Researcher: A tyrosine on a helix stands out in this site on a lipocalin-like domain-containing protein from Paraburkholderia. The binder is an antibody Fv.

Target: MTGHKFFAYVALTLTASASVCAAQTPHATINDFVGNWVVTDVIDYADISGGIPEAKRLLGMTMTITPQSMSFDSETCKPNTGFTVKRIDTLSALKYQFGLRMNETGLPATTVVVDSDNCFAVFRMDANRIVFGWDGIIVRALRDQ

Starting design: VH: QVQLQESGPGLVKPSETLSLTCTVSGFSISDYFWHWVRQAPGKGLEWLGVILDTGDTDYNTPFTSRLTISVDTSKNQFSLKLSSVTAADTAVYYCARIDVETLDHWGQGTLVTVSS VL: EIVLTQSPDFQSVTPKEKVTITCRASQSIITNLHWYQQKPDQSPKLLIKHRKHLQSGIPSRFSGSGSGTDFTLTINSLEAEDAATYYCQQSSLYSTTFGQGTKLEIK

Modeller: That tyrosine is Y96. Binder residues carry HC or LC, for heavy or light chain, unprefixed residues are the target's, and numbering is sequential along each chain. All structures and outcomes here are computed, with no experimental confirmation. Each step modifies the template, meaning the best design so far.

Researcher: LC L93, in CDR-L3, rests against Y96, Q97 and D115. Suppose LC L93→F were present. Would this be a poorer binder?

Modeller: Yes, it is predicted to be poorer. The variant has no reliable pose, so I can only infer that the ring fits badly.

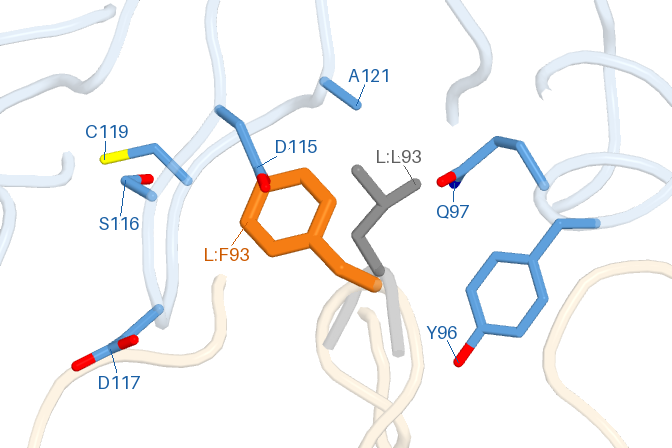
LC L93→F is laid onto the earlier pose near Y96, Q97 and D115, with the old side chain gray, the new one orange and target residues blue. Here and below, any dashes link polar atoms that lie close in one sampled model; only those that persist from model to model count as bonds in the text.

Researcher: LC I30, in CDR-L1, touches E75, C77, C119 and F120. What is the net effect of LC I30→D?

Modeller: A predicted loss in binding, with the pose uncertain. Aspartate probably suits neither this hydrophobic patch nor the negative charge of E75.

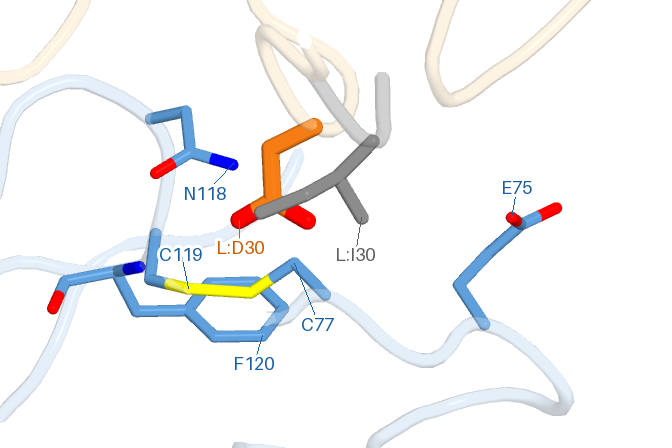
LC I30→D is laid onto the earlier pose beside E75, C77, C119 and F120.

Researcher: HC E101, in CDR-H3, hydrogen-bonds to Q97. Where does HC E101→M land relative to the template?

Modeller: Far above it in the predictions, and it becomes the template. Methionine lies against Y96 and Q97, and its backbone hydrogen-bonds to that of Y96. An uncharged side chain is probably easier to bury against this helix.

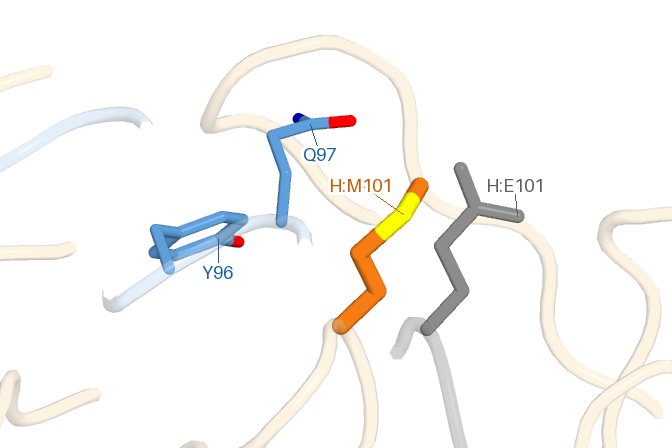
HC E101→M is shown with Y96 and Q97.

Researcher: LC H53, in CDR-L2, touches I48 and S49 and hydrogen-bonds to the I48 backbone. Would LC H53→T weaken binding?

Modeller: No, predicted binding is about as good, and the template stays. Threonine keeps only the packing against I48, so the other contacts seem dispensable.

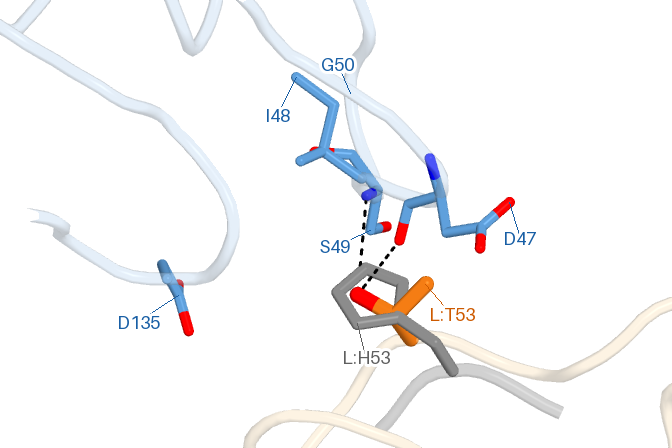
LC H53→T is shown beside I48 and S49.

Researcher: LC L93 now touches Q97 and D115, with a backbone hydrogen bond to Q97. What is the net effect of LC L93→N?

Modeller: A loss in modelled binding. Asparagine keeps D115 but loses Q97. Together with the phenylalanine result, this suggests a spot suited to a medium-sized aliphatic side chain.

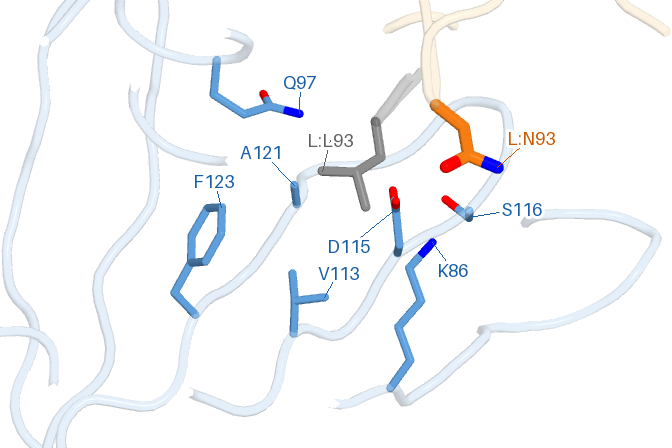
LC L93→N is shown near Q97, V113 and D115.

Researcher: HC T54, in CDR-H2, touches D89. HC V100, in CDR-H3, touches F98 and bonds backbone to backbone with Y96. Where does HC T54→K with HC V100→W land?

Modeller: On par in the predictions, so neither is kept. Lysine forms a salt bridge with D89, while tryptophan retains the old contacts and adds A46 and G136. The extra contacts bring no evident benefit, though opposing effects could cancel.

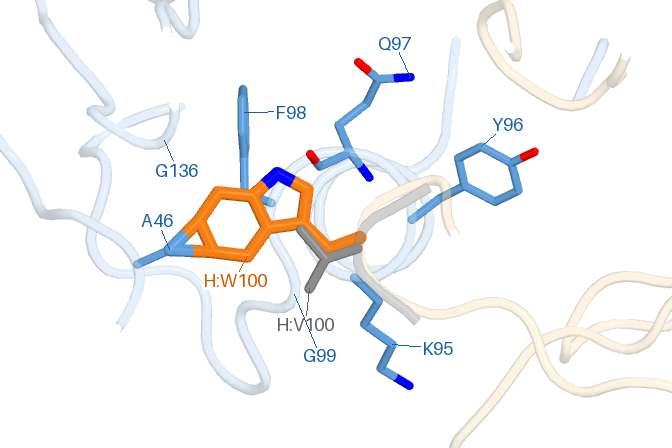
HC V100→W is shown among A46, Y96, F98 and G136.

Researcher: HC D58, in CDR-H2, has no consistent contact with the target. Suppose HC D58→S were present. Would binding suffer?

Modeller: No, it is expected to be much the same, and the template stands. Serine finds no lasting partner either, which probably explains the indifference.

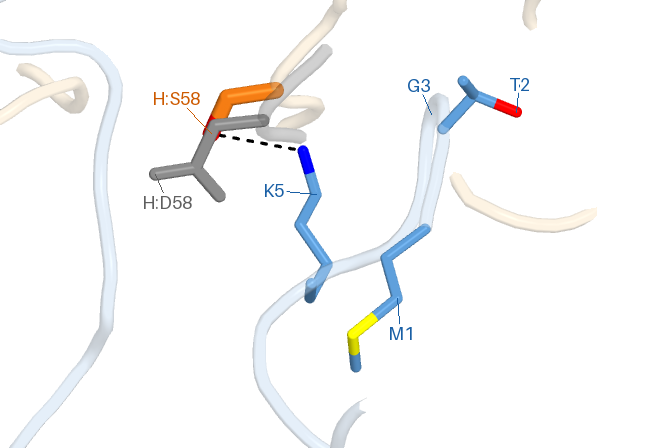
HC D58→S is shown with target residues M1, T2, G3 and K5.

Researcher: In CDR-H3, HC I98 touches Y96, and HC V100 still meets F98 and the Y96 backbone. What is the net effect of HC I98→N with HC V100→G?

Modeller: A predicted gain in binding, and both enter the template. Asparagine stays against Y96, while glycine only grazes the stretch from K95 to G99. Elsewhere, LC T31 and LC H50 gain contacts with D135. The loop may settle more easily, but this step cannot separate the substitutions.

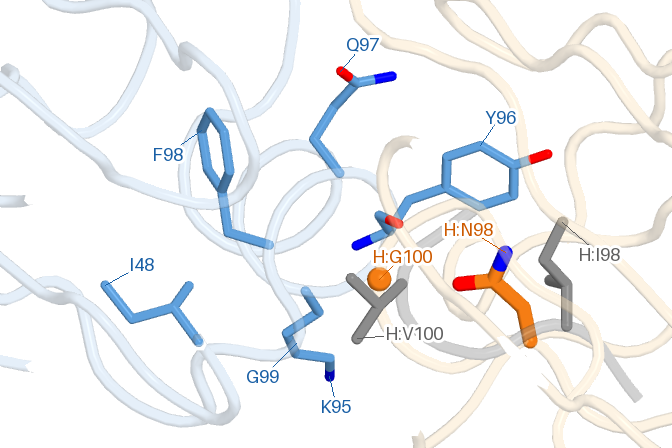
HC I98→N and HC V100→G are shown beside the target stretch from K95 to G99.

Researcher: LC T31, in CDR-L1, lies against W134 and D135 and hydrogen-bonds to the D135 backbone. Where does LC T31→V land?

Modeller: Level with the template in the predictions, so it is not adopted. The similarly sized valine keeps the packing without the hydrogen bond, suggesting that the hydroxyl is optional.

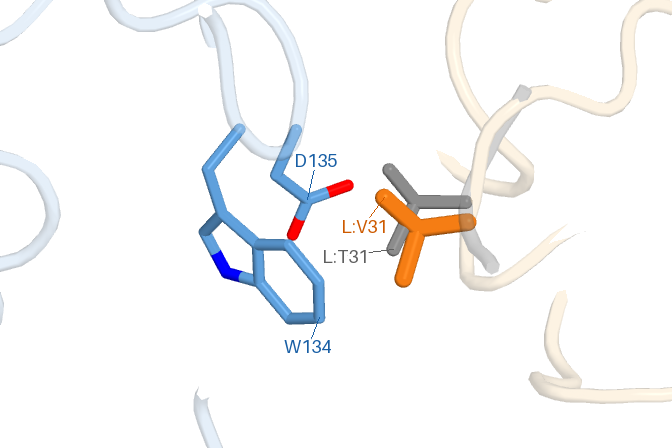
LC T31→V is shown against W134 and D135.

Researcher: LC T31 keeps those contacts, then, and LC L54, in CDR-L2, just brushes S49. Would LC T31→I with LC L54→H make a poorer binder?

Modeller: Yes, a far poorer one by prediction. Isoleucine still meets W134 and D135, and histidine hardly reaches S49. The bond to the D135 backbone goes, but valine loses it too. The contacts do not explain so large a drop, and neither substitution can be blamed alone.

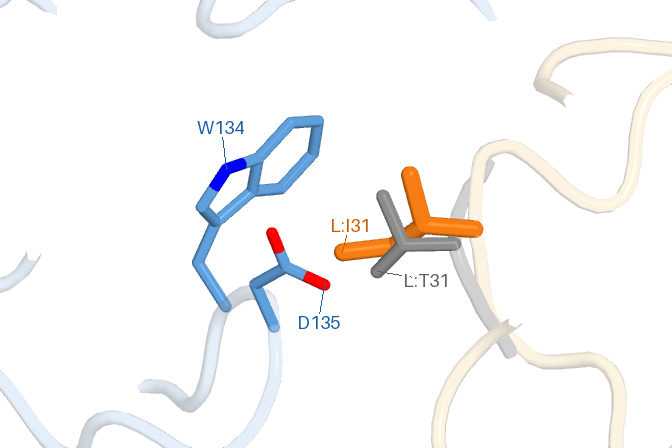
LC T31→I is shown against W134 and D135.

Researcher: LC I30 now touches C77 and F120. LC Y94, in CDR-L3, meets Y96 through packing and a backbone hydrogen bond. What is the net effect of LC I30→M with LC Y94→F?

Modeller: No net effect is predicted, and neither is carried forward. The old contacts persist, with methionine adding E75 and W134, and phenylalanine adding F6 and I88. Both positions seem to tolerate these hydrophobic replacements, at least together.

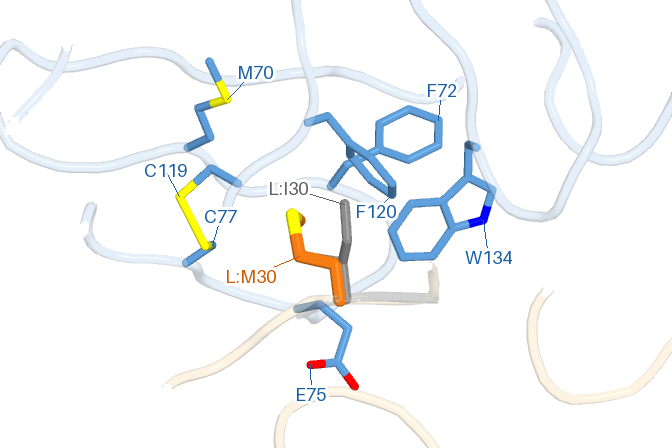
LC I30→M is shown among E75, C77, F120 and W134.

Researcher: HC F33, in CDR-H1, sits against S92, K95 and Y96. Where does HC F33→P land?

Modeller: Above the template in the predictions, and it takes over. Proline keeps K95 and Y96 but gives up S92. HC D53 gains packing with K95, and HC N98 a hydrogen bond to the Y96 backbone. The smaller, rigid residue may let its neighbours fit the helix more closely.

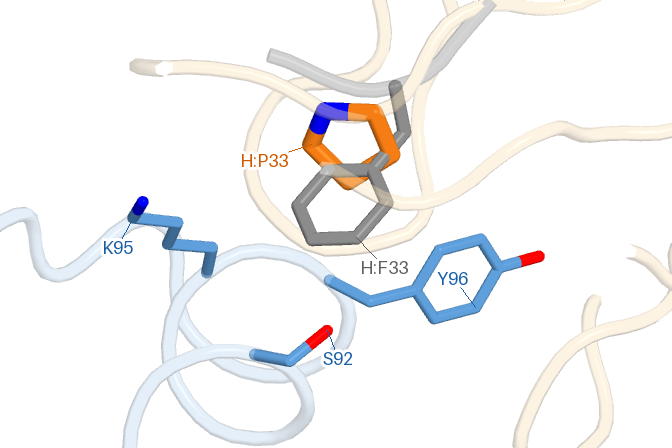
HC F33→P is shown with S92, K95 and Y96.

Researcher: HC G100 only skims K95 through G99. Suppose HC G100→P were present. Would binding be poorer?

Modeller: Yes, modelled binding is poorer, so glycine stays. Proline presses against F98 and G99, but HC H35 loses Y96. Since the valine and tryptophan designs also rank below those with glycine, backbone freedom may matter more here than side-chain contact.

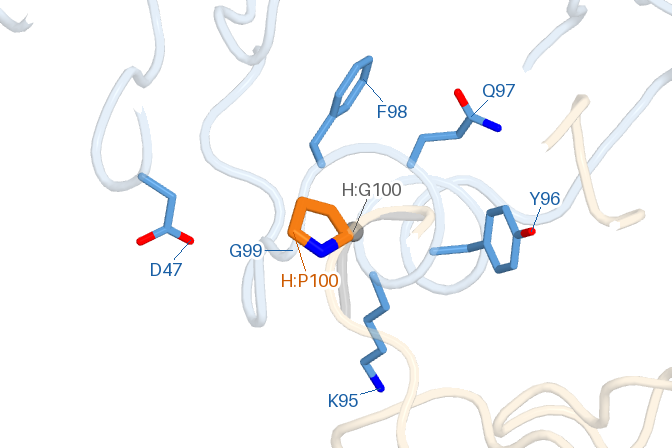
HC G100→P is shown near Y96, F98 and G99.

Researcher: LC S95, in CDR-L3, scarcely reaches Y96. What is the net effect of LC S95→F?

Modeller: Essentially none on predicted binding, and the template holds. Phenylalanine is just as marginal against Y96, so its bulk probably lies outside the interface.

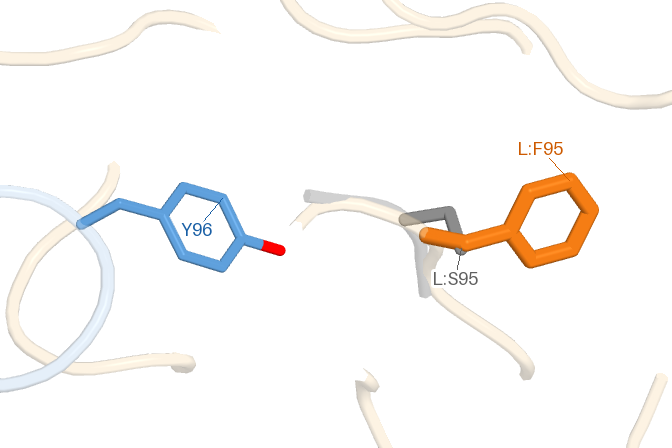
LC S95→F is shown with Y96.

Researcher: LC Q27, in CDR-L1, touches N80 and N118 and hydrogen-bonds to the N80 backbone. Where does LC Q27→L land when paired with LC S95→E, at that marginal position near Y96?

Modeller: On par by prediction, so neither is kept. Leucine preserves the packing without the bond, and glutamate comes close to the like-charged D117. Both positions appear forgiving, although their separate effects are unknown.

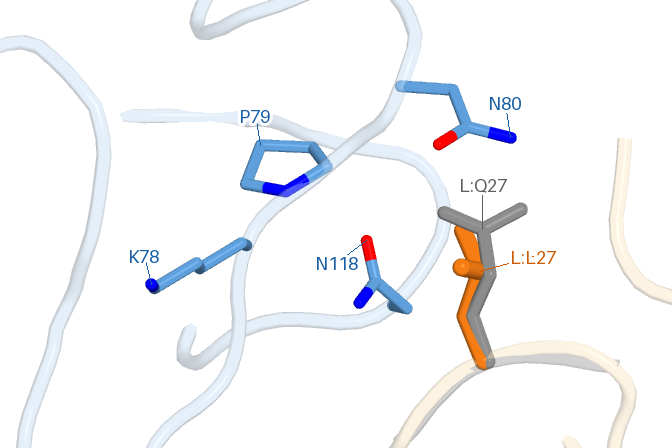
LC Q27→L is shown beside N80 and N118.

Researcher: HC N98 touches Y96 and hydrogen-bonds to its backbone. Would HC N98→I make a poorer binder?

Modeller: No, it is predicted to be about as good, and asparagine stays. Isoleucine still touches Y96, and although the bond goes, HC H35 gains one to Y96. This reversal points to HC V100→G as the likelier source of the earlier paired gain, though HC P33 is now present too.

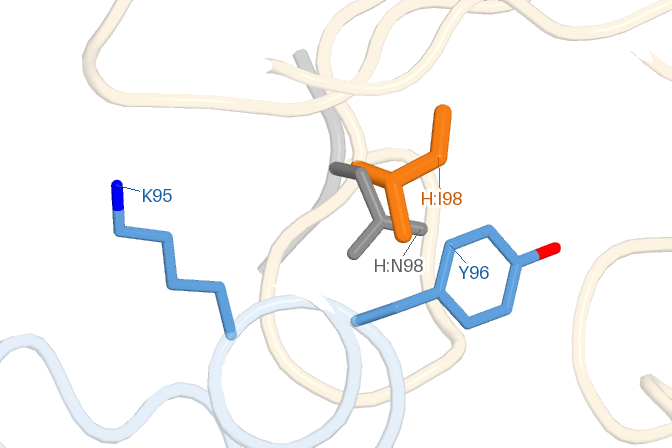
HC N98→I is shown with K95 and Y96.

Researcher: Which design is best overall?

Modeller: The one carrying HC F33→P, HC I98→N, HC V100→G and HC E101→M. It ranks far above the start, with a confidently predicted interface.

Its sequence: VH: QVQLQESGPGLVKPSETLSLTCTVSGFSISDYPWHWVRQAPGKGLEWLGVILDTGDTDYNTPFTSRLTISVDTSKNQFSLKLSSVTAADTAVYYCARNDGMTLDHWGQGTLVTVSS VL: EIVLTQSPDFQSVTPKEKVTITCRASQSIITNLHWYQQKPDQSPKLLIKHRKHLQSGIPSRFSGSGSGTDFTLTINSLEAEDAATYYCQQSSLYSTTFGQGTKLEIK

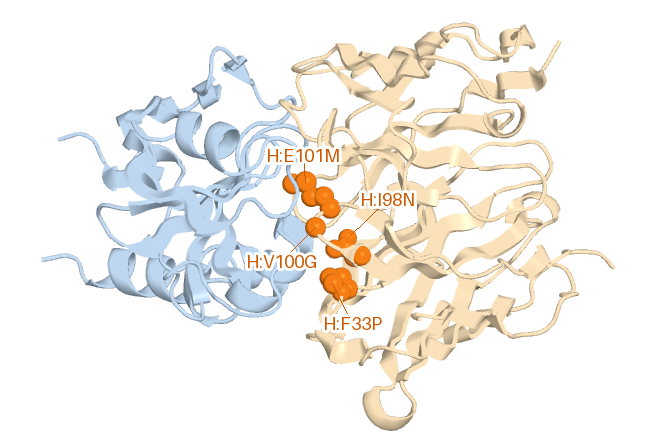
The whole final complex shows the target in pale blue, the binder in pale orange and the side chains that differ from the start as orange spheres.

Researcher: What does this target want from a binder?

Modeller: The predictions favor a close heavy-chain fit around K95, Y96 and Q97: uncharged methionine at HC 101, flexible glycine at HC 100 and compact proline at HC 33, with either asparagine or isoleucine at HC 98. On the light chain, they favor leucine at LC 93 and a hydrophobic side chain at LC 30, facing C77 and F120. Modelled salt bridges join HC D53 to K95, and LC K49, LC R51 and LC K52 to the acidic patch of D47, E54 and D135, though no step substitutes those residues.

They disfavor acidic residues at LC 30 and HC 101, phenylalanine or asparagine at LC 93, proline at HC 100, and LC T31→I combined with LC L54→H. Larger side chains that simply add contacts bring no predicted gain in these variants.